A Helical Minibinder for an HhH-GPD Domain Protein

A proline in a glycine-rich loop was the landmark of the site studied here, offering a rigid, nonpolar ring among exposed backbone groups. The target was an HhH-GPD domain-containing protein from Lactobacillaceae, possibly a single domain of it, and the binder was a 63-residue minibinder. Every structure and every effect on binding described below was a computational prediction, not a measurement.

Target sequence: MQLTIRQLYDTMYQTMGPQGWWPADSKWEIILGAILVQNTNWRNVVPALDQLKQQTAFSPQRLHGLTADQLAPLIHSSGFYRNKSKAIAAVFNWLAQYNYDLTHIKTKLGSKLRPALLNIRGIGAETADVFLVYVFDVPIFIADSYARRLFNCLGITSTTYQQLARQVKLPADFSAAEAQEFHGLIDEFGKRYLQSANAWQTSFLAQQHATIKLTPITT

Starting binder: SLKEKIQKLFRKYKRSLFLFIAIISSDDDDDDDSDKKIKEAEKQFEEYKKEYQELIMEIEANE

Predicted structure:
């Protein structure tokens, strides 16, 4: 059964239900979590977030007040904490230039927002797209590892973030909330059905012989 | 809206569960009691998640 992106989303949502992503008290915590989860799992991120909450209450002003050297011990559990602390400091230095006004940043930068995020120290393509979707409410597709595995099962060959990200365009009517939920559904689908070929074959997508139809790429 | 409030509460609950599991794991008694508590908490979360999903999707069906 060949599915559009909208049909894939609707099938996953009706089958799996809403997933509750991103589990956080605020967008400031989402920024921290997205940086901290790089090259690790969420179990290692949670103690770091708890330490940061105790020190800052996730106030962006207080987060900006911490140097990378002060951040590093607070986030030790997440691994790679020297690089992650520099990335956190760089992000909050950048946010301070706009007085932490996320709506203003989105409106002012427009199409320049993604390039600006990519220019921040320690922020790669996946983390930048997580920021776009969850922090700035820009409906964009996050082509993370589980998305690449799922789409390969659906007939789309890709091996890199960029290869899949260039092929998948969300429908124009996708809301930011739907883009966030799609990421959450793909993540939970991946954990449940993409750990082995046998697990994939038990999935509701494999049982209906699902393939994906992508919107033609405009040149 | 009521849907947005319910979604926010569920995300906070999920966050609190992740913290609870991390705290129990870090105590590192390295015994069956810690693993049992984690499994019980995860089971309770999955039951609550199912109720949450049914409620959200029922609200959406009436929109």

The landmark proline was target Pro18. In the starting model, the binder's second helix gathered around it and reached target Tyr13 and Gln19 on either side. The first helix ran from target Gly20 and Pro23 to Val46, forming salt bridges through binder Lys14 to target Glu188 and through binder Arg15 to target Asp25 and Glu29. In each round, a script mutated the working design, meaning the best so far, and the variant was compared with it.

Round 1. Met57Ser scored below the starting design and was discarded. The methionine, on the second helix, had lain against target Tyr13, Gln14 and Pro18, whereas the serine variant could not be placed reliably. A short, polar side chain probably left this partly nonpolar patch uncovered.

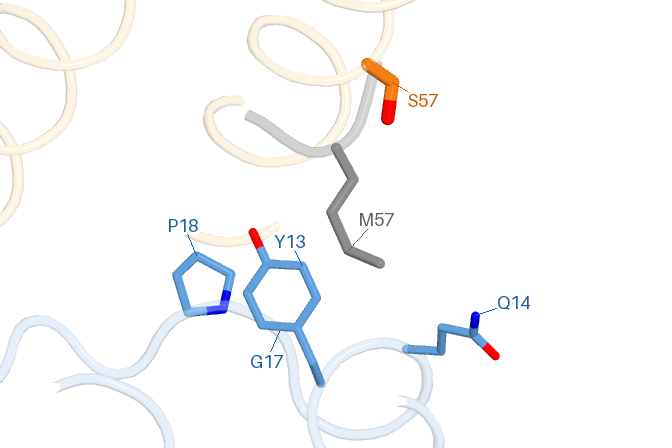
Met57Ser beside target Tyr13, Gln14, Gly17 and Pro18, with the old side chain in gray, the new one in orange and target residues in blue. Dashes in these pictures mark polar contacts in a single prediction; the text counts only contacts that most of the models share.

Round 2. Phe18Leu + Glu42Arg + Glu51Gln scored above the starting design and became the working design. On the first helix, leucine kept the phenylalanine's contacts with target Pro23 and Trp42, so an aliphatic side chain could serve there. Binder positions 42 and 51, on the second helix, had no lasting contact with the target before or after, although their mutations made the binder less negative. The contacts did not explain the gain, and no single mutation could be credited.

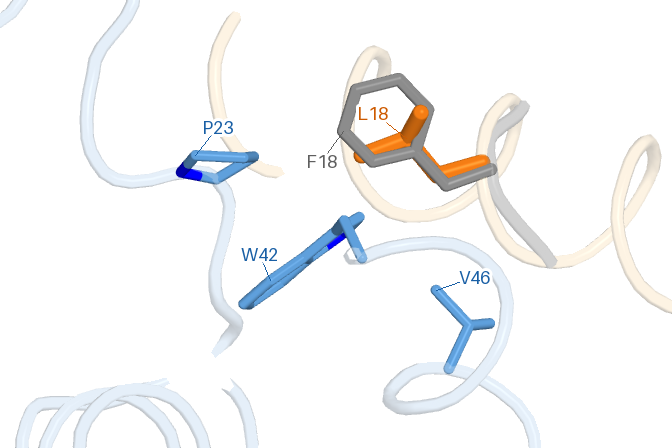
Phe18Leu with target Pro23, Trp42 and Val46.

Round 3. With Tyr52Ile, the variant scored far below the working design. The tyrosine had rested against target Pro18 from the second helix, and without it no dependable binding arrangement emerged. Aromatic faces pair well with proline rings, and the shorter, branched isoleucine presumably could not supply that fit.

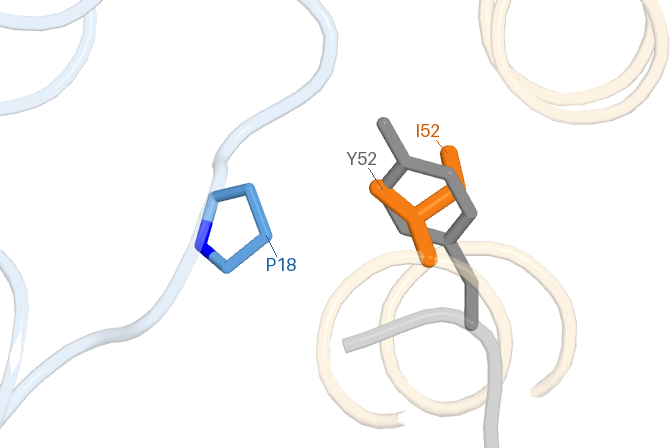
Tyr52Ile near target Pro18, with the variant laid onto the earlier design's pose.

Round 4. Leu19Phe also scored far below the working design. Leucine at this first-helix position had touched target Val46 and Asp50, while the placement of the phenylalanine variant was uncertain. A larger, wholly nonpolar ring may have been poorly suited to a surface that mixed hydrophobic and acidic groups.

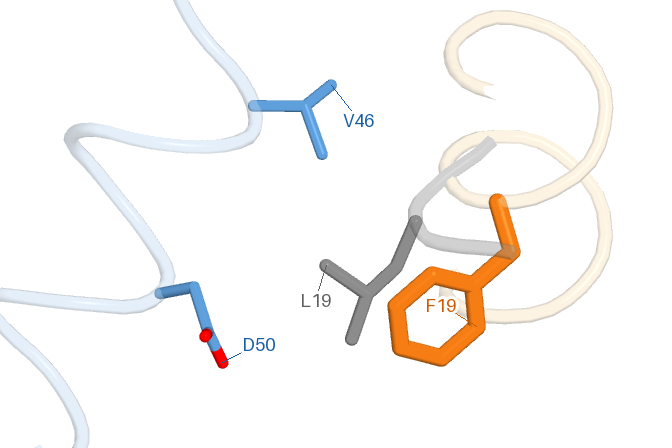
Leu19Phe near target Val46 and Asp50, with the variant laid onto the earlier design's pose.

Round 5. The pair Lys49Phe + Glu60Lys scored far below the working design. On the second helix, binder Lys49 had touched and hydrogen-bonded to target Gln19, and binder Glu60 had done the same with target Tyr13. The variant yielded no trustworthy complex. Phenylalanine cannot donate the lysine's hydrogen bond, and lysine cannot accept one as glutamate does, so either mutation or both could have been responsible.

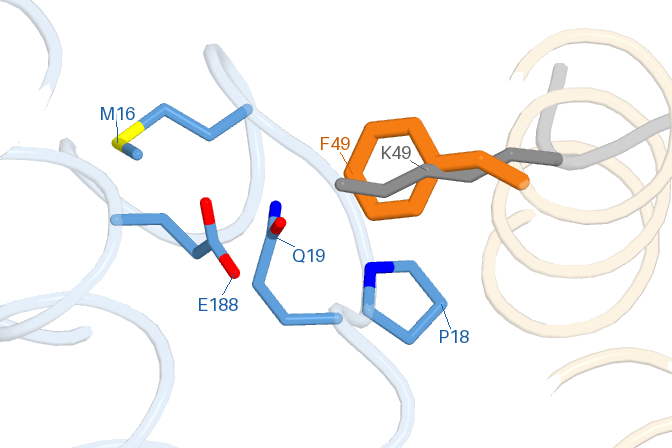
Lys49Phe near target Met16, Pro18, Gln19 and Glu188, with the variant laid onto the earlier design's pose.

Round 6. Leu19Tyr scored above the working design and replaced it. The tyrosine retained leucine's contacts with target Val46 and Asp50, extended to target Leu49 and formed a hydrogen bond with target Glu29. Because phenylalanine had fared so poorly here, ring size alone could not account for the result. The hydroxyl most likely made the difference by giving the ring a polar anchor.

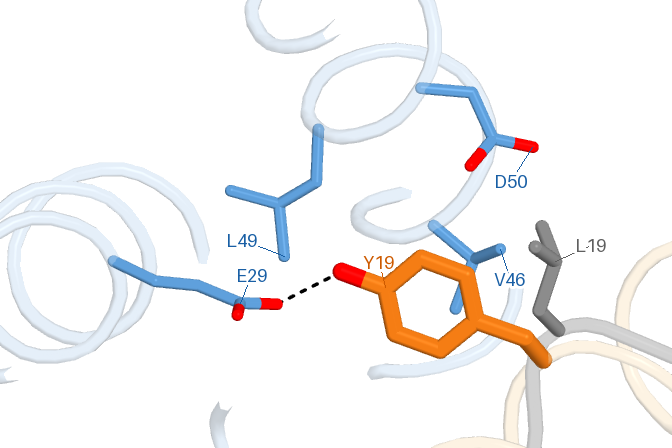
Leu19Tyr with target Glu29, Val46, Leu49 and Asp50.

Round 7. Met57Asp produced a variant that scored far below the working design. Aspartate kept none of the methionine's contacts with target Tyr13, Gln14 and Pro18. The binder also appeared to shift: its Tyr19 and Lys49 lost their hydrogen bonds, while its Gln7 reached target Ala177 and its Phe10 met target Pro18. Like serine, aspartate was probably too short and polar for the patch, with the added cost of burying a charge.

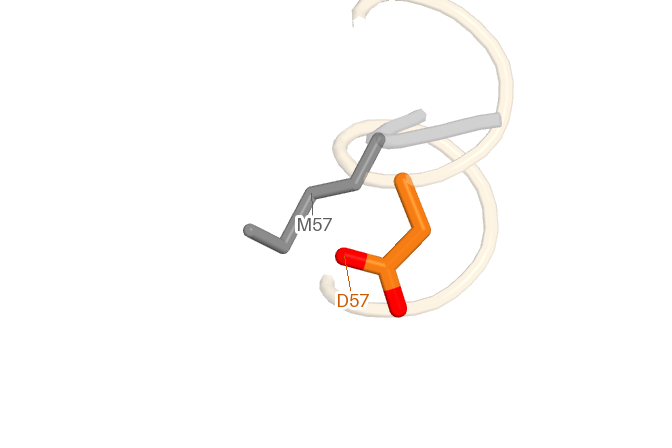
Met57Asp, with the old binder laid onto the new pose and no target residue close enough to be drawn.

Round 8. Ile6Leu scored far below the working design. This first-helix isoleucine had made no consistent contact with the target, yet the leucine variant had no well-defined position on it. The contacts offered no explanation, though a change in the binder's internal packing was possible.

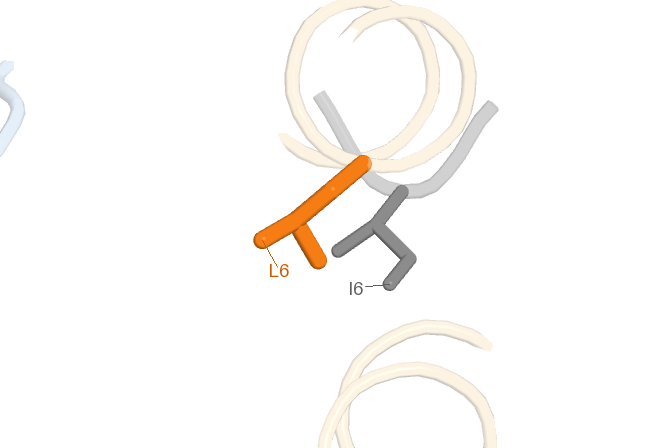
Ile6Leu, with no target residue close enough to be drawn.

Round 9. Together, Phe10Ile + Gln53Tyr scored far below the working design. On the first helix, isoleucine kept the contact with target Gly20 and added Pro18. On the second, tyrosine still touched target Gly17 and Pro18 and reached Tyr13 and Gln14, but it lacked the glutamine's hydrogen bonds to the backbone of target Met16 and Pro18. Binder Tyr52 also left the proline, and binder Tyr19 lost target Leu49 and Asp50. The new packing apparently did not compensate for these losses, although neither mutation was tested alone.

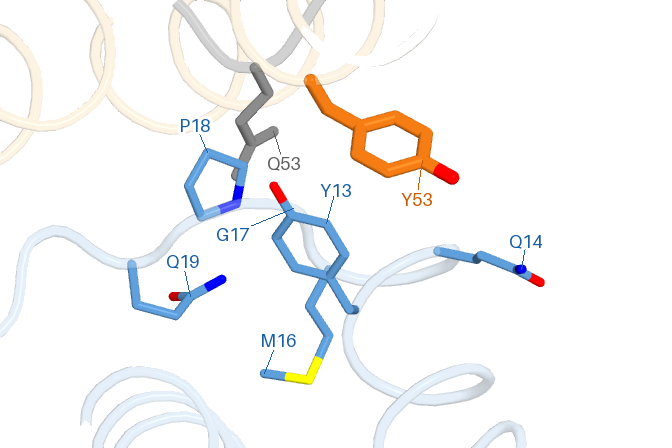
Gln53Tyr with target Tyr13, Gln14, Met16, Gly17, Pro18 and Gln19.

Round 10. Tyr52Ile, now in a binder carrying Tyr19, again scored far below the working design. Replacing the ring that lay against target Pro18 once more left the complex unresolved. The improvement on the first helix evidently could not offset this loss on the second.

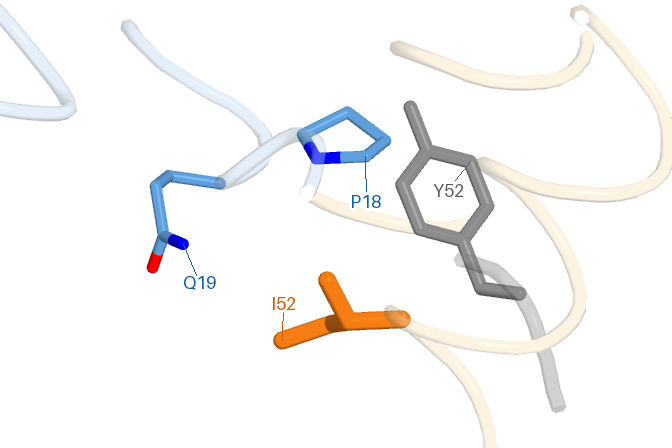
Tyr52Ile near target Pro18 and Gln19, with the variant laid onto the earlier design's pose.

Round 11. Tyr13Arg + Tyr19Leu + Asp32Ser scored below the working design. Binder positions 13 and 32, on the first and second helices respectively, made no persistent target contact in either form. The restored leucine touched target Val46 and Asp50 but gave up Leu49 and the hydrogen bond to Glu29, while binder Ala22 gained a contact with target Pro47. The decline was consistent with undoing round 6, though the other mutations may have contributed.

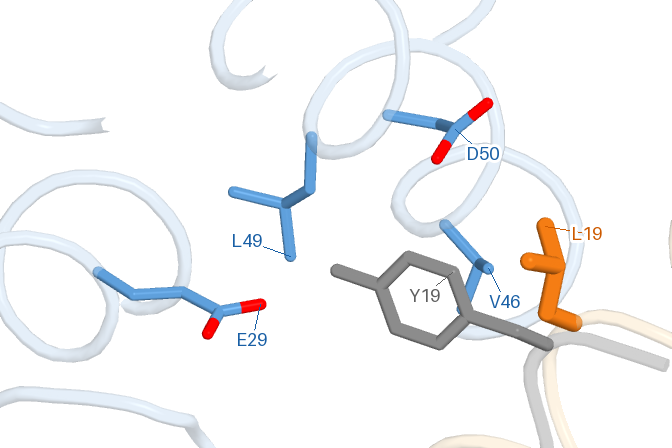
Tyr19Leu with target Glu29, Val46, Leu49 and Asp50.

Round 12. The Lys49Tyr variant scored far below the working design. The lysine had hydrogen-bonded to target Gln19, despite lying near the like charge of target Arg192, whereas tyrosine did not settle against the target. As in round 7, binder Gln7 moved to target Ala177 and binder Tyr19 lost its bond to target Glu29. The flexible lysine seemed to help hold the binder in register, which would also fit the result with phenylalanine in round 5.

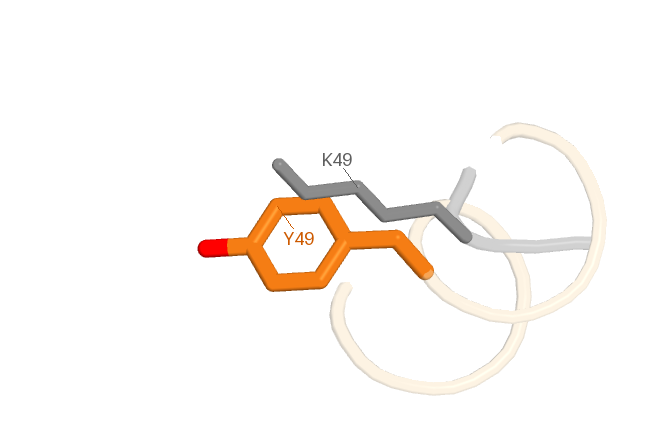
Lys49Tyr, with the old binder laid onto the new pose and no target residue close enough to be drawn.

Round 13. Arg11Glu scored far below the working design. The arginine had lain against target Gly20 from the first helix, and the glutamate variant could not be positioned with any certainty. Glutamate is shorter and may also have been repelled by nearby target Asp25, although the arginine had formed no salt bridge.

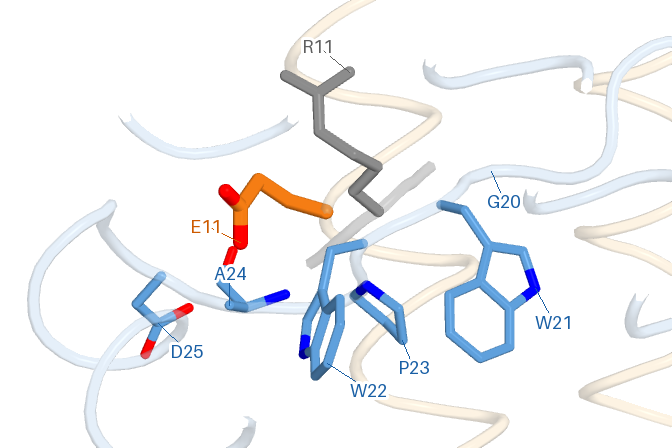
Arg11Glu near target Gly20, Trp21, Trp22, Pro23, Ala24 and Asp25, with the variant laid onto the earlier design's pose.

Round 14. Combining Tyr19Ile + Ile23Val + Met57Ala gave a design that scored far below the working design. Of the tyrosine's partners, isoleucine kept only target Val46. Valine lost the glancing contact that binder Ile23 had made with target Val46 and Asp50, and alanine no longer reached the patch beside target Pro18. Binder Lys49 also parted from target Gln19, and binder Gln53 lost its bond to the target Met16 backbone. Shrinking side chains on both helices probably loosened the whole interface, but the individual effects could not be separated.

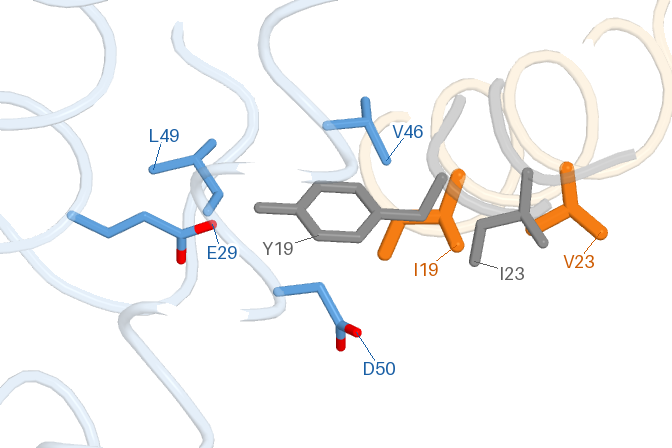
Tyr19Ile and Ile23Val with target Glu29, Val46, Leu49 and Asp50.

Round 15. Leu17Tyr + Met57Phe scored above the working design and was adopted. Position 17, on the first helix, had no stable target contact with either residue. Phenylalanine kept the methionine's contacts with target Tyr13 and Pro18 and exchanged Gln14 for Gly17, while binder Tyr19 no longer touched target Asp50. A broad ring plausibly covered this patch well, in keeping with the poor showing of small residues there, but a contribution from Leu17Tyr could not be excluded.

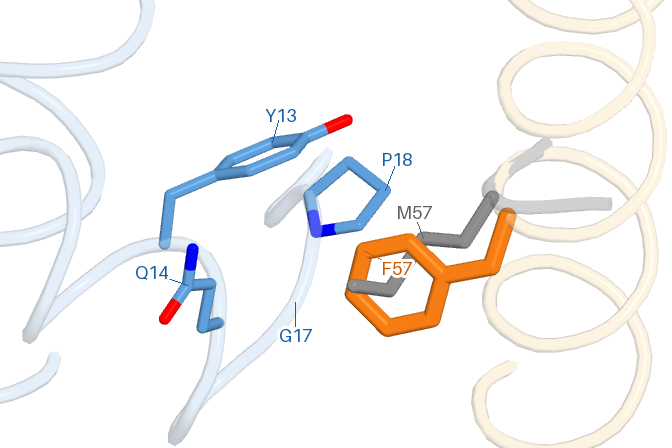
Met57Phe with target Tyr13, Gln14, Gly17 and Pro18.

The design from round 15 was the best overall. It carried Leu17Tyr + Phe18Leu + Leu19Tyr + Glu42Arg + Glu51Gln + Met57Phe, scored far above the starting design and had a confidently predicted interface.

Final binder: SLKEKIQKLFRKYKRSYLYFIAIISSDDDDDDDSDKKIKEARKQFEEYKKQYQELIFEIEANE

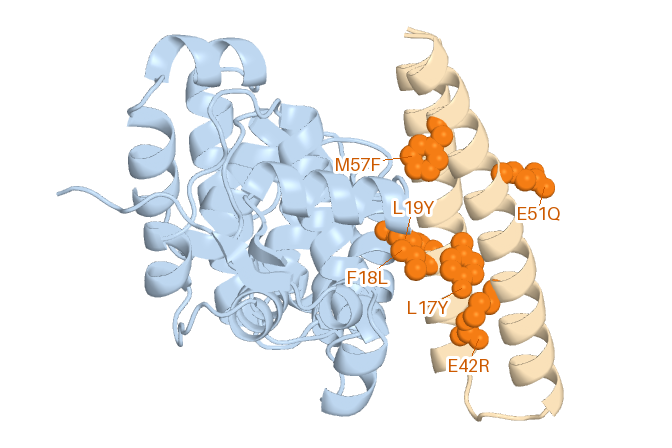
The final complex, with the target in pale blue, the binder in pale orange and side chains that differ from the start as orange spheres.

The predictions favored a binder that surrounded target Pro18 with large side chains: tyrosine at binder position 52, phenylalanine or methionine at 57, and the untested Ile56. Around these, they favored keeping the hydrogen bonds from binder Gln53 to the loop backbone, Lys49 to target Gln19 and Glu60 to target Tyr13, although only Lys49 was mutated alone. On the first helix, the preferred residues were tyrosine at 19, pairing nonpolar contact with a hydrogen bond to target Glu29, and arginine at 11, with leucine acceptable at 18 against target Pro23. The salt bridges of binder Lys14 and Arg15 persisted in the final model but were never tested. The predictions argued against small or acidic residues at 57, isoleucine at 52, aromatics at 49, phenylalanine at 19, glutamate at 11 and leucine at 6, even though that last position lay outside the interface.